The surface covered by this nanobody lay on a bacterial plasmid stabilization protein, where the first strand of the chain ran beside a helix carrying both charged and hydrophobic side chains. All structures and effects described here came from computation, and none from experiment.

Target sequence: MRLVITEKAEKDLAGLDRRTSQRIRDAFDVMITNVNMVDLKKLKGTRDRWRLRVGDYRVLLQIVGDEATVYALRVKHRKEAYK

Starting nanobody, numbered sequentially rather than by an antibody scheme: QVQLVESGGGLVQAGGSLRLSCAASGRTSSIRIVGWFRQAPGKEREIVGAIHWGSGRTYYADSVRGRVTISRDYAQNTVYLQMNSLKPEDTAVYYCAAVNPSIYTQELTDSDFDYWGQGTQVTVSS

The predicted pose of the binder on its target:
Amino acid sequence: MRLVITEKAEKDLAGLDRRTSQRIRDAFDVMITNVNMVDLKKLKGTRDRWRLRVGDYRVLLQIVGDEATVYALRVKHRKEAYK
Amino acid sequence: QVQLVESGGGLVQAGGSLRLSCAASGRTSSIRIVGWFRQAPGKEREIVGAIHWGSGRTYYADSVRGRVTISRDYAQNTVYLQMNSLKPEDTAVYYCAAVNPSIYTQELTDSDFDYWGQGTQVTVSS
């Protein structure tokens, strides 16, 4: 499994405090090694969108191909992820 | 956008010890994995070991296992390579390097490292 963080998601991460950003990046390392060790949920109504939960934060993911490449599209606080 | 600067190289007697430092600056919030590499004259560059910035998990090449320790100082944005029981074959230019923070892969190769220091010479005399 290969993960690519998009420019938008990098900007989202840059806006977080250092400890929070590091926790999310650590979760990415765990996910590429063992997907069963992270909190993933497929988003209803989508073909290829998933949500990774890290504490109070949600990472919008897109899985492309046979799950060979995953894109981290956005990183948002759970309060910002829905209204 | 990360800059890396090695220091601590020099001349040391066989059996001696040396501690190398790798100071990071610039966009240090994106540091994920820092590796130490070396290149001896006439040889290909090889990994010595690496450290995951967040977890502190380390990896060591078999050629140096048991003789080196990689650590980091999170507050100072610095990674260290402690080398003990040095041998003449450890003579090389030592580099620190950081991975592309936007790309995660299961296996690391030197092509995964985008940011490189200038290198520091270590010379072990017999």
């Amino acid at each position: 499994m290969r993960l690519v963080i998009t420019e938008k998601a990098e900007k989202d991460l840059a806006g977080l405090d250092r400890r929070t950003s590091q926790r999310i990046r650590d979760a990415f390392d765990v996910m590429i090694t063992n997907v069963n060790m992270v909190d993933l949920k497929k988003l209803k109504g989508t073909r290829d969108r998933w949500r990774l939960r890290v504490g109070d934060y949600r990472v919008l993911l897109q899985i492309v191909g046979d799950e060979a490449t995953v894109y981290a599209l956005r990183v948002k606080h759970r309060k910002e992820a829905y209204k | 956008q990360v800059q890396l600067v090695e220091s601590g190289g020099g001349l040391v007697q066989a059996g001696g010890s040396l501690r190398l430092s790798c100071a990071a600056s610039g966009r240090t919030s994106s540091i994920r994995i820092v590796g130490w590499f070396r290149q001896a004259p006439g040889k290909e560059r090889e990994i010595v070991g690496a450290i995951h910035w967040g977890s502190g998990r380390t990896y060591y090449a078999d050629s140096v296992r048991g003789r080196v320790t990689i650590s980091r100082d999170y507050a100072q944005n610095t990674v260290y390579l402690q080398m003990n029981s040095l041998k003449p074959e450890d003579t090389a230019v030592y580099y620190c390097a950081a991975v592309n923070p936007s790309i995660y892969t299961q296996e690391l190769t030197d092509s995964d490292f985008d940011y490189w220091g200038q290198g520091t010479q270590v010379t072990v005399s017999s």

At the outset, the binder's CDR3 paired backbone to backbone with the target strand, and its Y104 lay against target L3, I5, F28, D29 and I32. Binder R32, in CDR1, formed a salt bridge with target D29, while framework residues Y74 and N77 reached target R18. Each variant was built on the best design so far, called the template.

The first variant made two changes in CDR3, P to V at position 101 and S to L at position 102. The proline's backbone had hydrogen-bonded to target R25, and the serine had bonded to target E10 and the backbone of I5. Predicted affinity rose far above that of the starting design, and the variant became the template. L102 kept the backbone pairing and packed against I5 and E10, whereas V101 only grazed target V4. The pose shifted: binder R32 traded target D29 for E10, binder R57 took up D29, and binder N77 and Q106 lost their hydrogen bonds. Added hydrophobic contact and rearranged salt bridges may both have contributed.

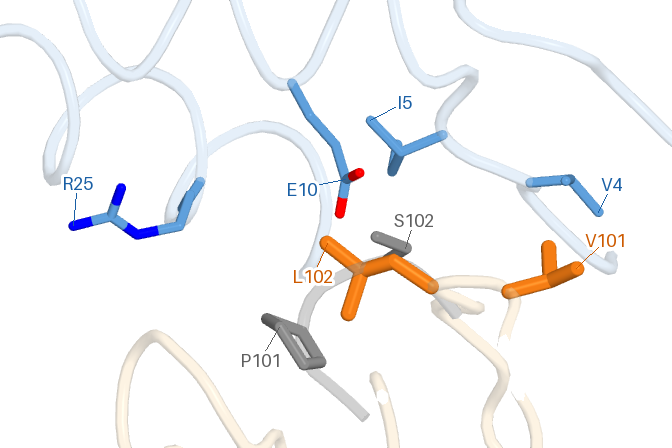
P to V at position 101 and S to L at position 102, near target V4, I5, E10 and R25, with old side chains gray, new ones orange and target residues blue. The close-ups each come from a single predicted structure, whose polar contacts are dashed; some don't hold up in repeat predictions, and the text doesn't count them.

Next came G to D at position 54, in CDR2, and Q to L at position 106, in CDR3. The glycine had made no lasting contact, and the glutamine had rested on target I32 and T33. The variant was predicted to bind more tightly and became the template. L106 covered the same two residues, while D54 sat near the like charge of target E10, ordinarily a penalty. The contacts did not clearly explain the gain.

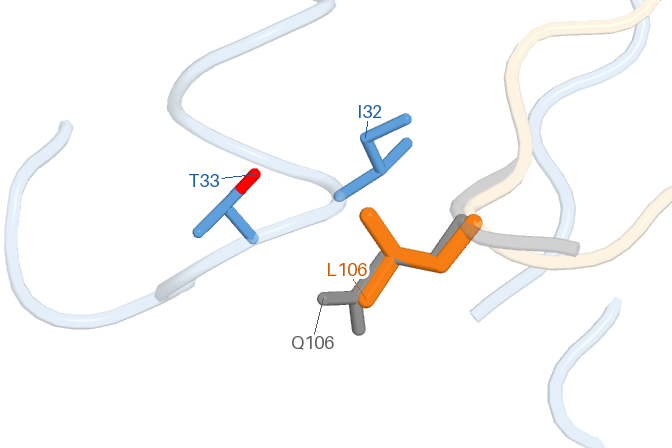
Q to L at position 106, beside target I32 and T33.

Three changes followed: S to D at position 55, L to Q at position 106 and E to D at position 107. The serine had lain against target R25, the leucine against I32 and T33, and the glutamate had brushed R2. The computed verdict was an improved binder, and all three changes were carried forward. D55 and D54 now both formed salt bridges with R25, and binder R57 packed on R25 and gained a bridge to target D26. Q106 and D107 made only glancing contact, so the richer charge network around CDR2 was the likeliest cause.

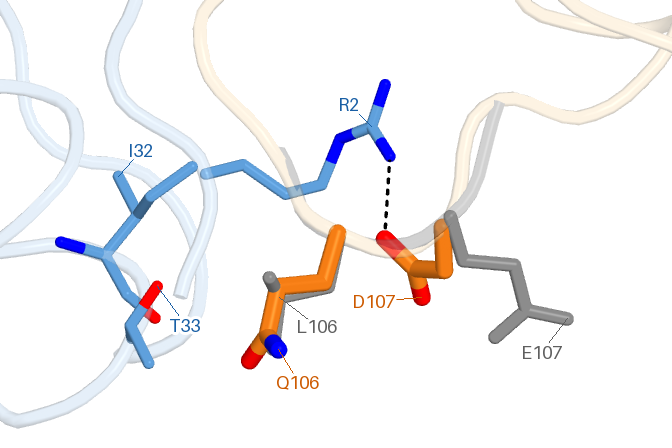
L to Q at position 106 and E to D at position 107, with target R2, I32 and T33.

Another variant combined L to V at position 102 with T to A at position 105. The leucine had paired and packed with target I5, and the threonine had packed on R2 and hydrogen-bonded to the backbone of M1. With these changes, predicted affinity fell sharply, and the template was kept. V102 retained the I5 contacts and touched target E10, but alanine had no hydroxyl for M1. The bridges from binder R32 to E10 and from binder D54 to target R25 also vanished, suggesting that the smaller side chains unsettled neighbouring loops.

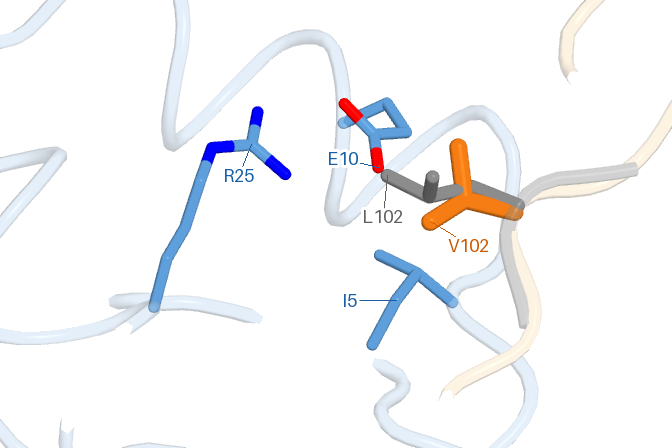
L to V at position 102, with target I5, E10 and R25.

In CDR2, D to I at position 54 was paired with R to G at position 57. The aspartate had bridged to target R25, and the arginine had packed on R25 and bridged to D26 and D29. Modelled binding declined steeply. Neither new residue held a contact, and binder Y59 lost its hydrogen bond to D29. Removing complementary charges from this charged helix face probably accounted for the loss.

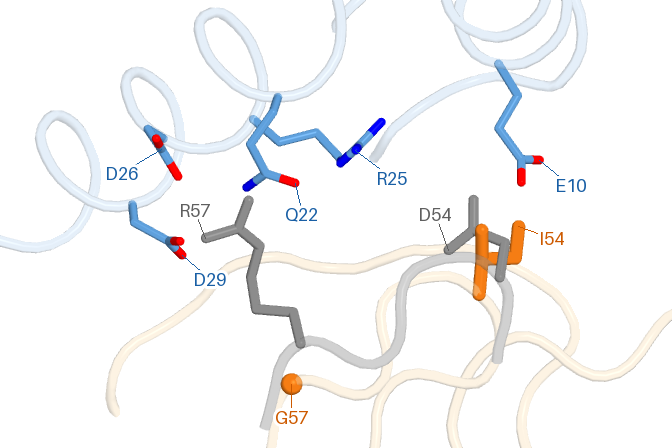
D to I at position 54 and R to G at position 57, facing target R25, D26 and D29.

The next variant carried L to V at position 102, I to L at position 103 and T to N at position 105. In the template these residues followed the target strand, the leucine on I5, the isoleucine skimming R2, L3 and V4, and the threonine at M1 and R2. Predicted affinity sank far below the template's. No reliable pose emerged, so any disturbance of the strand pairing remained conjecture.

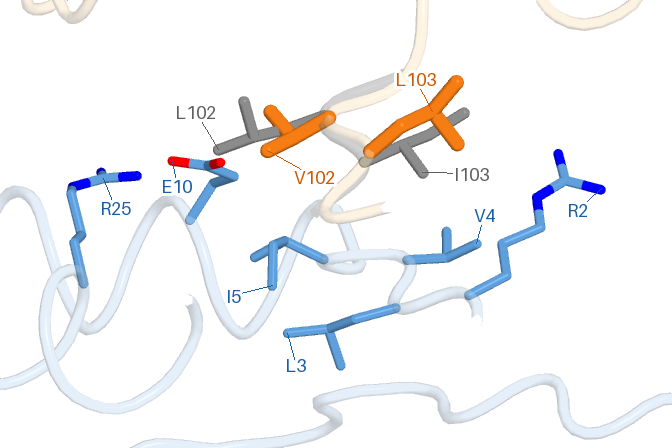
L to V at position 102 and I to L at position 103, along target R2, L3, V4 and I5.

Y to E at position 59 was then joined by T to Y at position 105. The original tyrosine had hydrogen-bonded to target D29, and the threonine to the backbone of target M1. Binding was predicted to be much looser, and the complex could not be modelled with confidence. Glutamate may have been repelled by D29, or the new ring may have crowded the end of the strand.

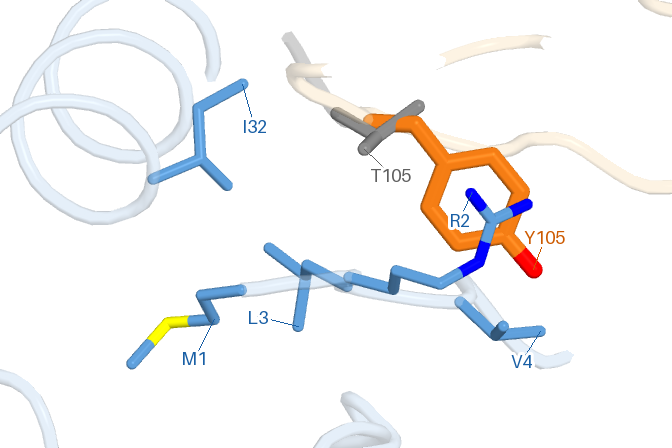
T to Y at position 105, overlaid on the template's pose near target M1, R2 and L3.

A further variant made D to S at position 55, L to V at position 102 and T to A at position 105, at residues that had engaged target R25, I5 and M1, respectively. The calculation marked it an impaired binder. S55 still packed on R25, but neither it nor binder D54 bridged to it, the M1 bond was gone, and binder R32 moved from target E10 to E7. The loss was smaller than with the two CDR3 changes alone, which the contacts did not explain and which cautioned against treating D55 as essential.

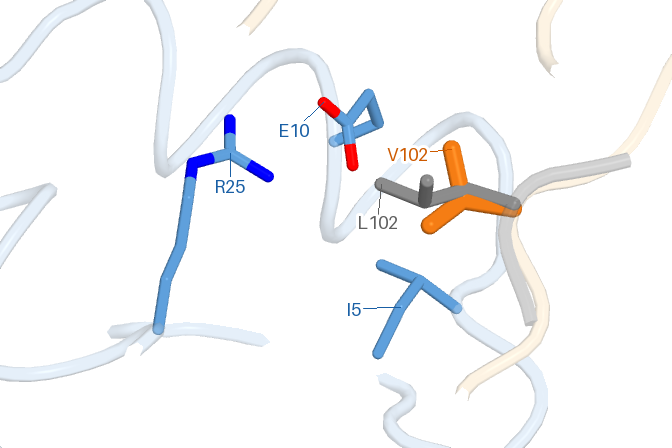
L to V at position 102, beside target I5, E10 and R25.

R to L at position 32 accompanied Y to W at position 104. The arginine had bridged to target E10, and the tyrosine had paired with the backbone of L3 and packed on L3, I5, R25, F28, D29 and I32. With this pair, computed affinity dropped greatly, and no dependable pose was found. Leucine could not supply the charge, and tryptophan may have been too bulky for the space between strand and helix.

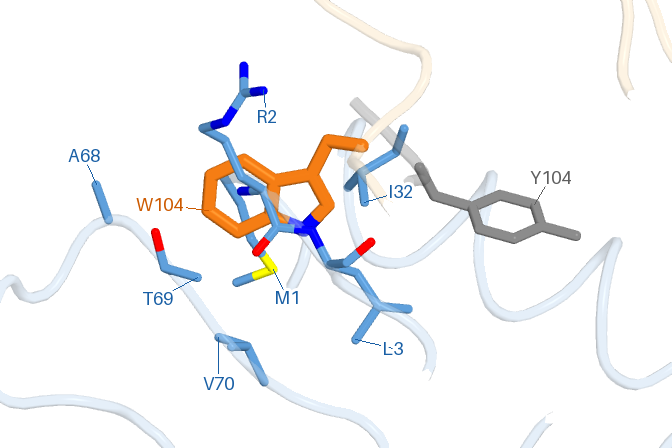
Y to W at position 104, overlaid on the template's pose among target L3, I32 and V70.

The following variant introduced R to A at position 57, Y to K at position 59 and D to V at position 107. The arginine had held target R25, D26 and D29, the tyrosine had bonded to D29, and the aspartate had barely reached R2. Predicted binding weakened. A57 and V107 made no steady contact, and K59 only grazed target D29 and I32. A positive charge two positions along apparently did not replace the arginine's salt bridges.

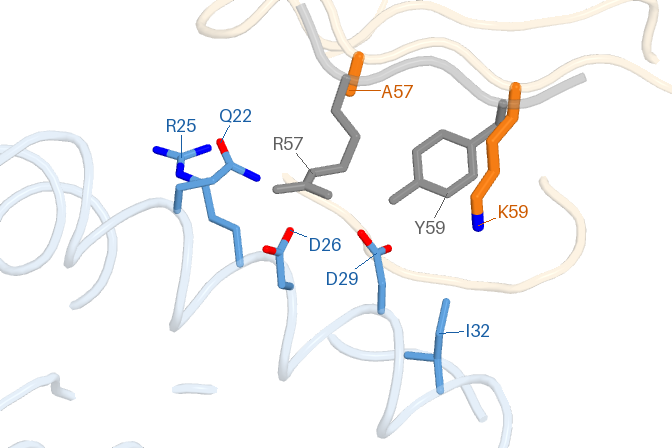
R to A at position 57 and Y to K at position 59, opposite target R25, D26, D29 and I32.

R to K at position 57 was tried with I to V at position 103 and D to G at position 107. The arginine had spanned target R25, D26 and D29, and the other two had lightly touched the target strand. Expected affinity fell well short of the template's. K57 bridged to D29 alone, V103 packed on target R2, G107 made no lasting contact, and binder Y104 lost touch with R25. Lysine's single amino group probably could not serve two aspartates as arginine's broad guanidinium had, although the glycine may also have loosened CDR3.

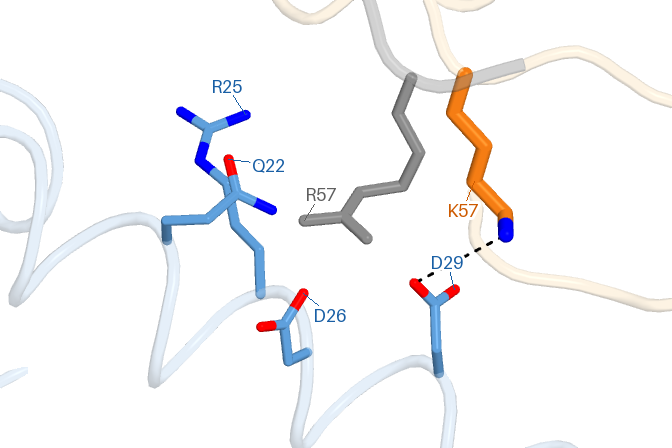
R to K at position 57, with target R25, D26 and D29.

Y to I at position 104 came with D to L at position 107. The tyrosine had lain between the target's strand and helix, and the aspartate at the fringe of target R2. The variant was modelled as a much looser binder. L107 gained a backbone hydrogen bond to R2, and I104 kept its contacts with target L3, I5, F28 and I32 but no longer reached R25 or D29. Binder D54, D55 and R57 also lost interactions with R25, suggesting that the ring had helped position that arginine.

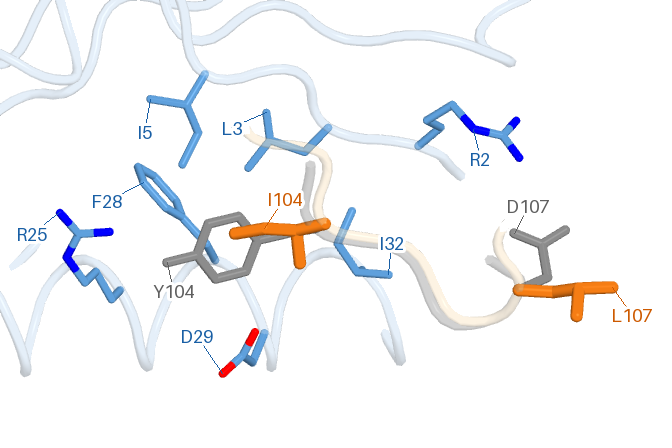
Y to I at position 104 and D to L at position 107, among target R2, L3, I5, R25, F28, D29 and I32.

Another combination was R to K at position 32, D to E at position 55 and Y to Q at position 104. The charged pair had bridged to target E10 and R25, respectively, and the tyrosine had covered the patch around target F28. The prediction was a severely impaired binder with no trustworthy pose. Since both charges were conserved, the lost ring was a plausible cause, though altered salt-bridge geometry could not be excluded.

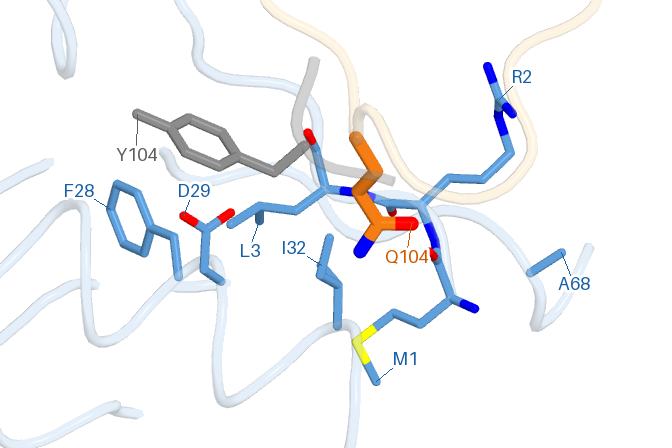
Y to Q at position 104, overlaid on the template's pose near target L3, F28, D29 and I32.

D to F at position 54 and R to Q at position 57 replaced the binder's partners for target R25, D26 and D29. With them, predicted affinity fell markedly. F54 found no stable contact, Q57 made a hydrogen bond to D29, and binder Y59 lost its own. A neutral hydrogen bond was probably a poor exchange for the salt bridges.

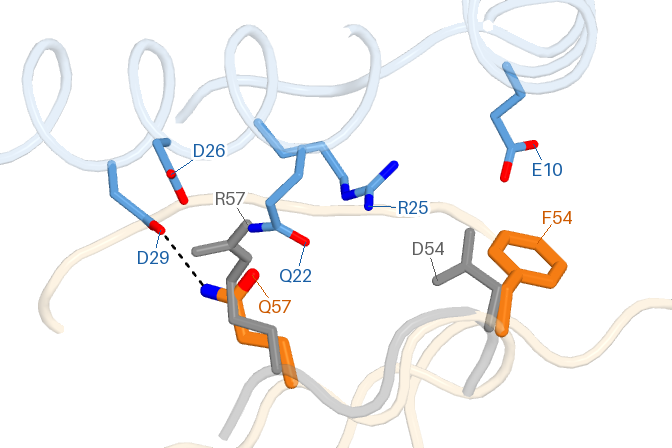
D to F at position 54 and R to Q at position 57, facing target R25, D26 and D29.

Y to L at position 59, Y to D at position 104 and D to N at position 112 were introduced together. The old residues had, in turn, bonded to target D29, packed between strand and helix, and bridged to target R2. Computed binding deteriorated greatly, and the pose became uncertain. Two polar interactions were likely forfeited, and a carboxylate would be expected to fare poorly among hydrophobic residues beside D29.

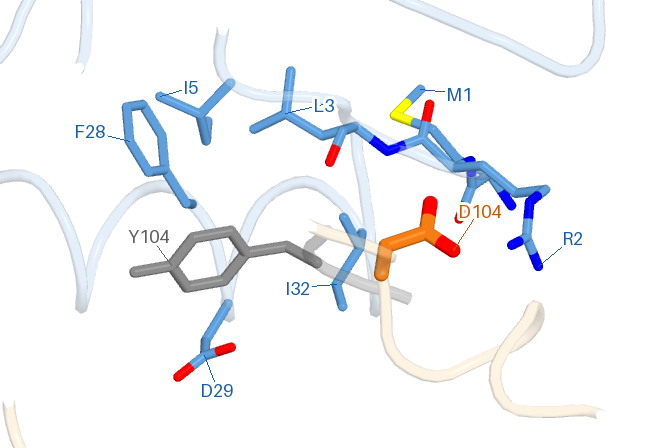
Y to D at position 104, overlaid on the template's pose near target L3, I5, F28, D29 and I32.

R to D at position 32 was combined with L to F at position 102 and Q to H at position 106. The arginine had bridged to target E10, the leucine had packed on I5, and the glutamine had skimmed target I32 and T33. Predicted affinity ended far beneath the template's, without a credible pose. Repulsion from E10 or crowding by the phenylalanine could have been responsible.

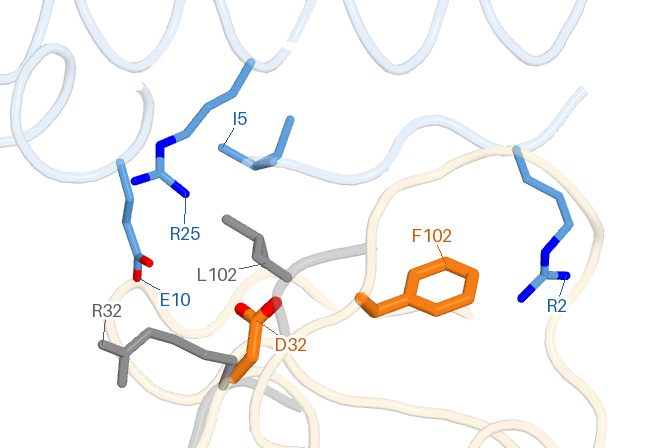
R to D at position 32 and L to F at position 102, overlaid on the template's pose near target I5, E10 and R25.

The best design overall was the third variant, which had a confidently modelled interface and was predicted to bind far better than the start. It retained G to D at position 54, S to D at position 55, P to V at position 101, S to L at position 102 and E to D at position 107.

Final sequence: QVQLVESGGGLVQAGGSLRLSCAASGRTSSIRIVGWFRQAPGKEREIVGAIHWDDGRTYYADSVRGRVTISRDYAQNTVYLQMNSLKPEDTAVYYCAAVNVLIYTQDLTDSDFDYWGQGTQVTVSS

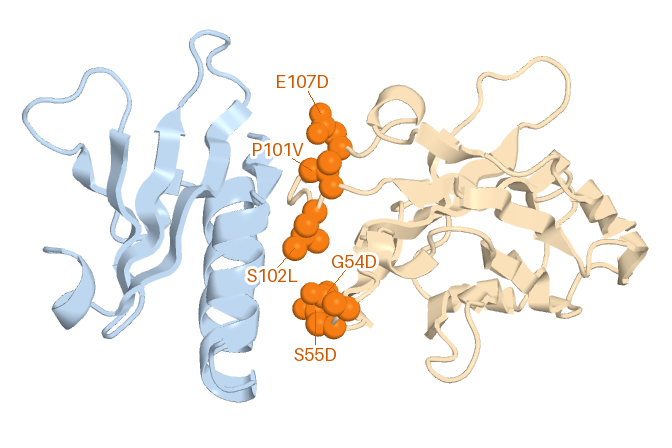
The whole final complex, with the target pale blue, the binder pale orange and side chains that differ from the start as orange spheres.

The predictions favored a binder that paired CDR3 with the target's first strand and matched the charges around it, though changes always came in groups and no single preference was proved. Along the strand, they favored leucine at binder position 102 against target I5, tyrosine at 104 reaching from L3 to the helix, and threonine at 105 bonding to M1. Around this core, they favored arginine at 32 for target E10, aspartates at 54 and, less certainly, 55 for R25, arginine at 57 for both D26 and D29, tyrosine at 59 for D29, and aspartate at 112 for R2. Positions 106 and 107 contributed little direct contact. The changes to avoid, on these predictions, were those that replaced the tyrosine at 104, resized the side chains at 102 and 105, or stripped or reversed the complementary charges, and even variants with lysine in place of arginine fared poorly.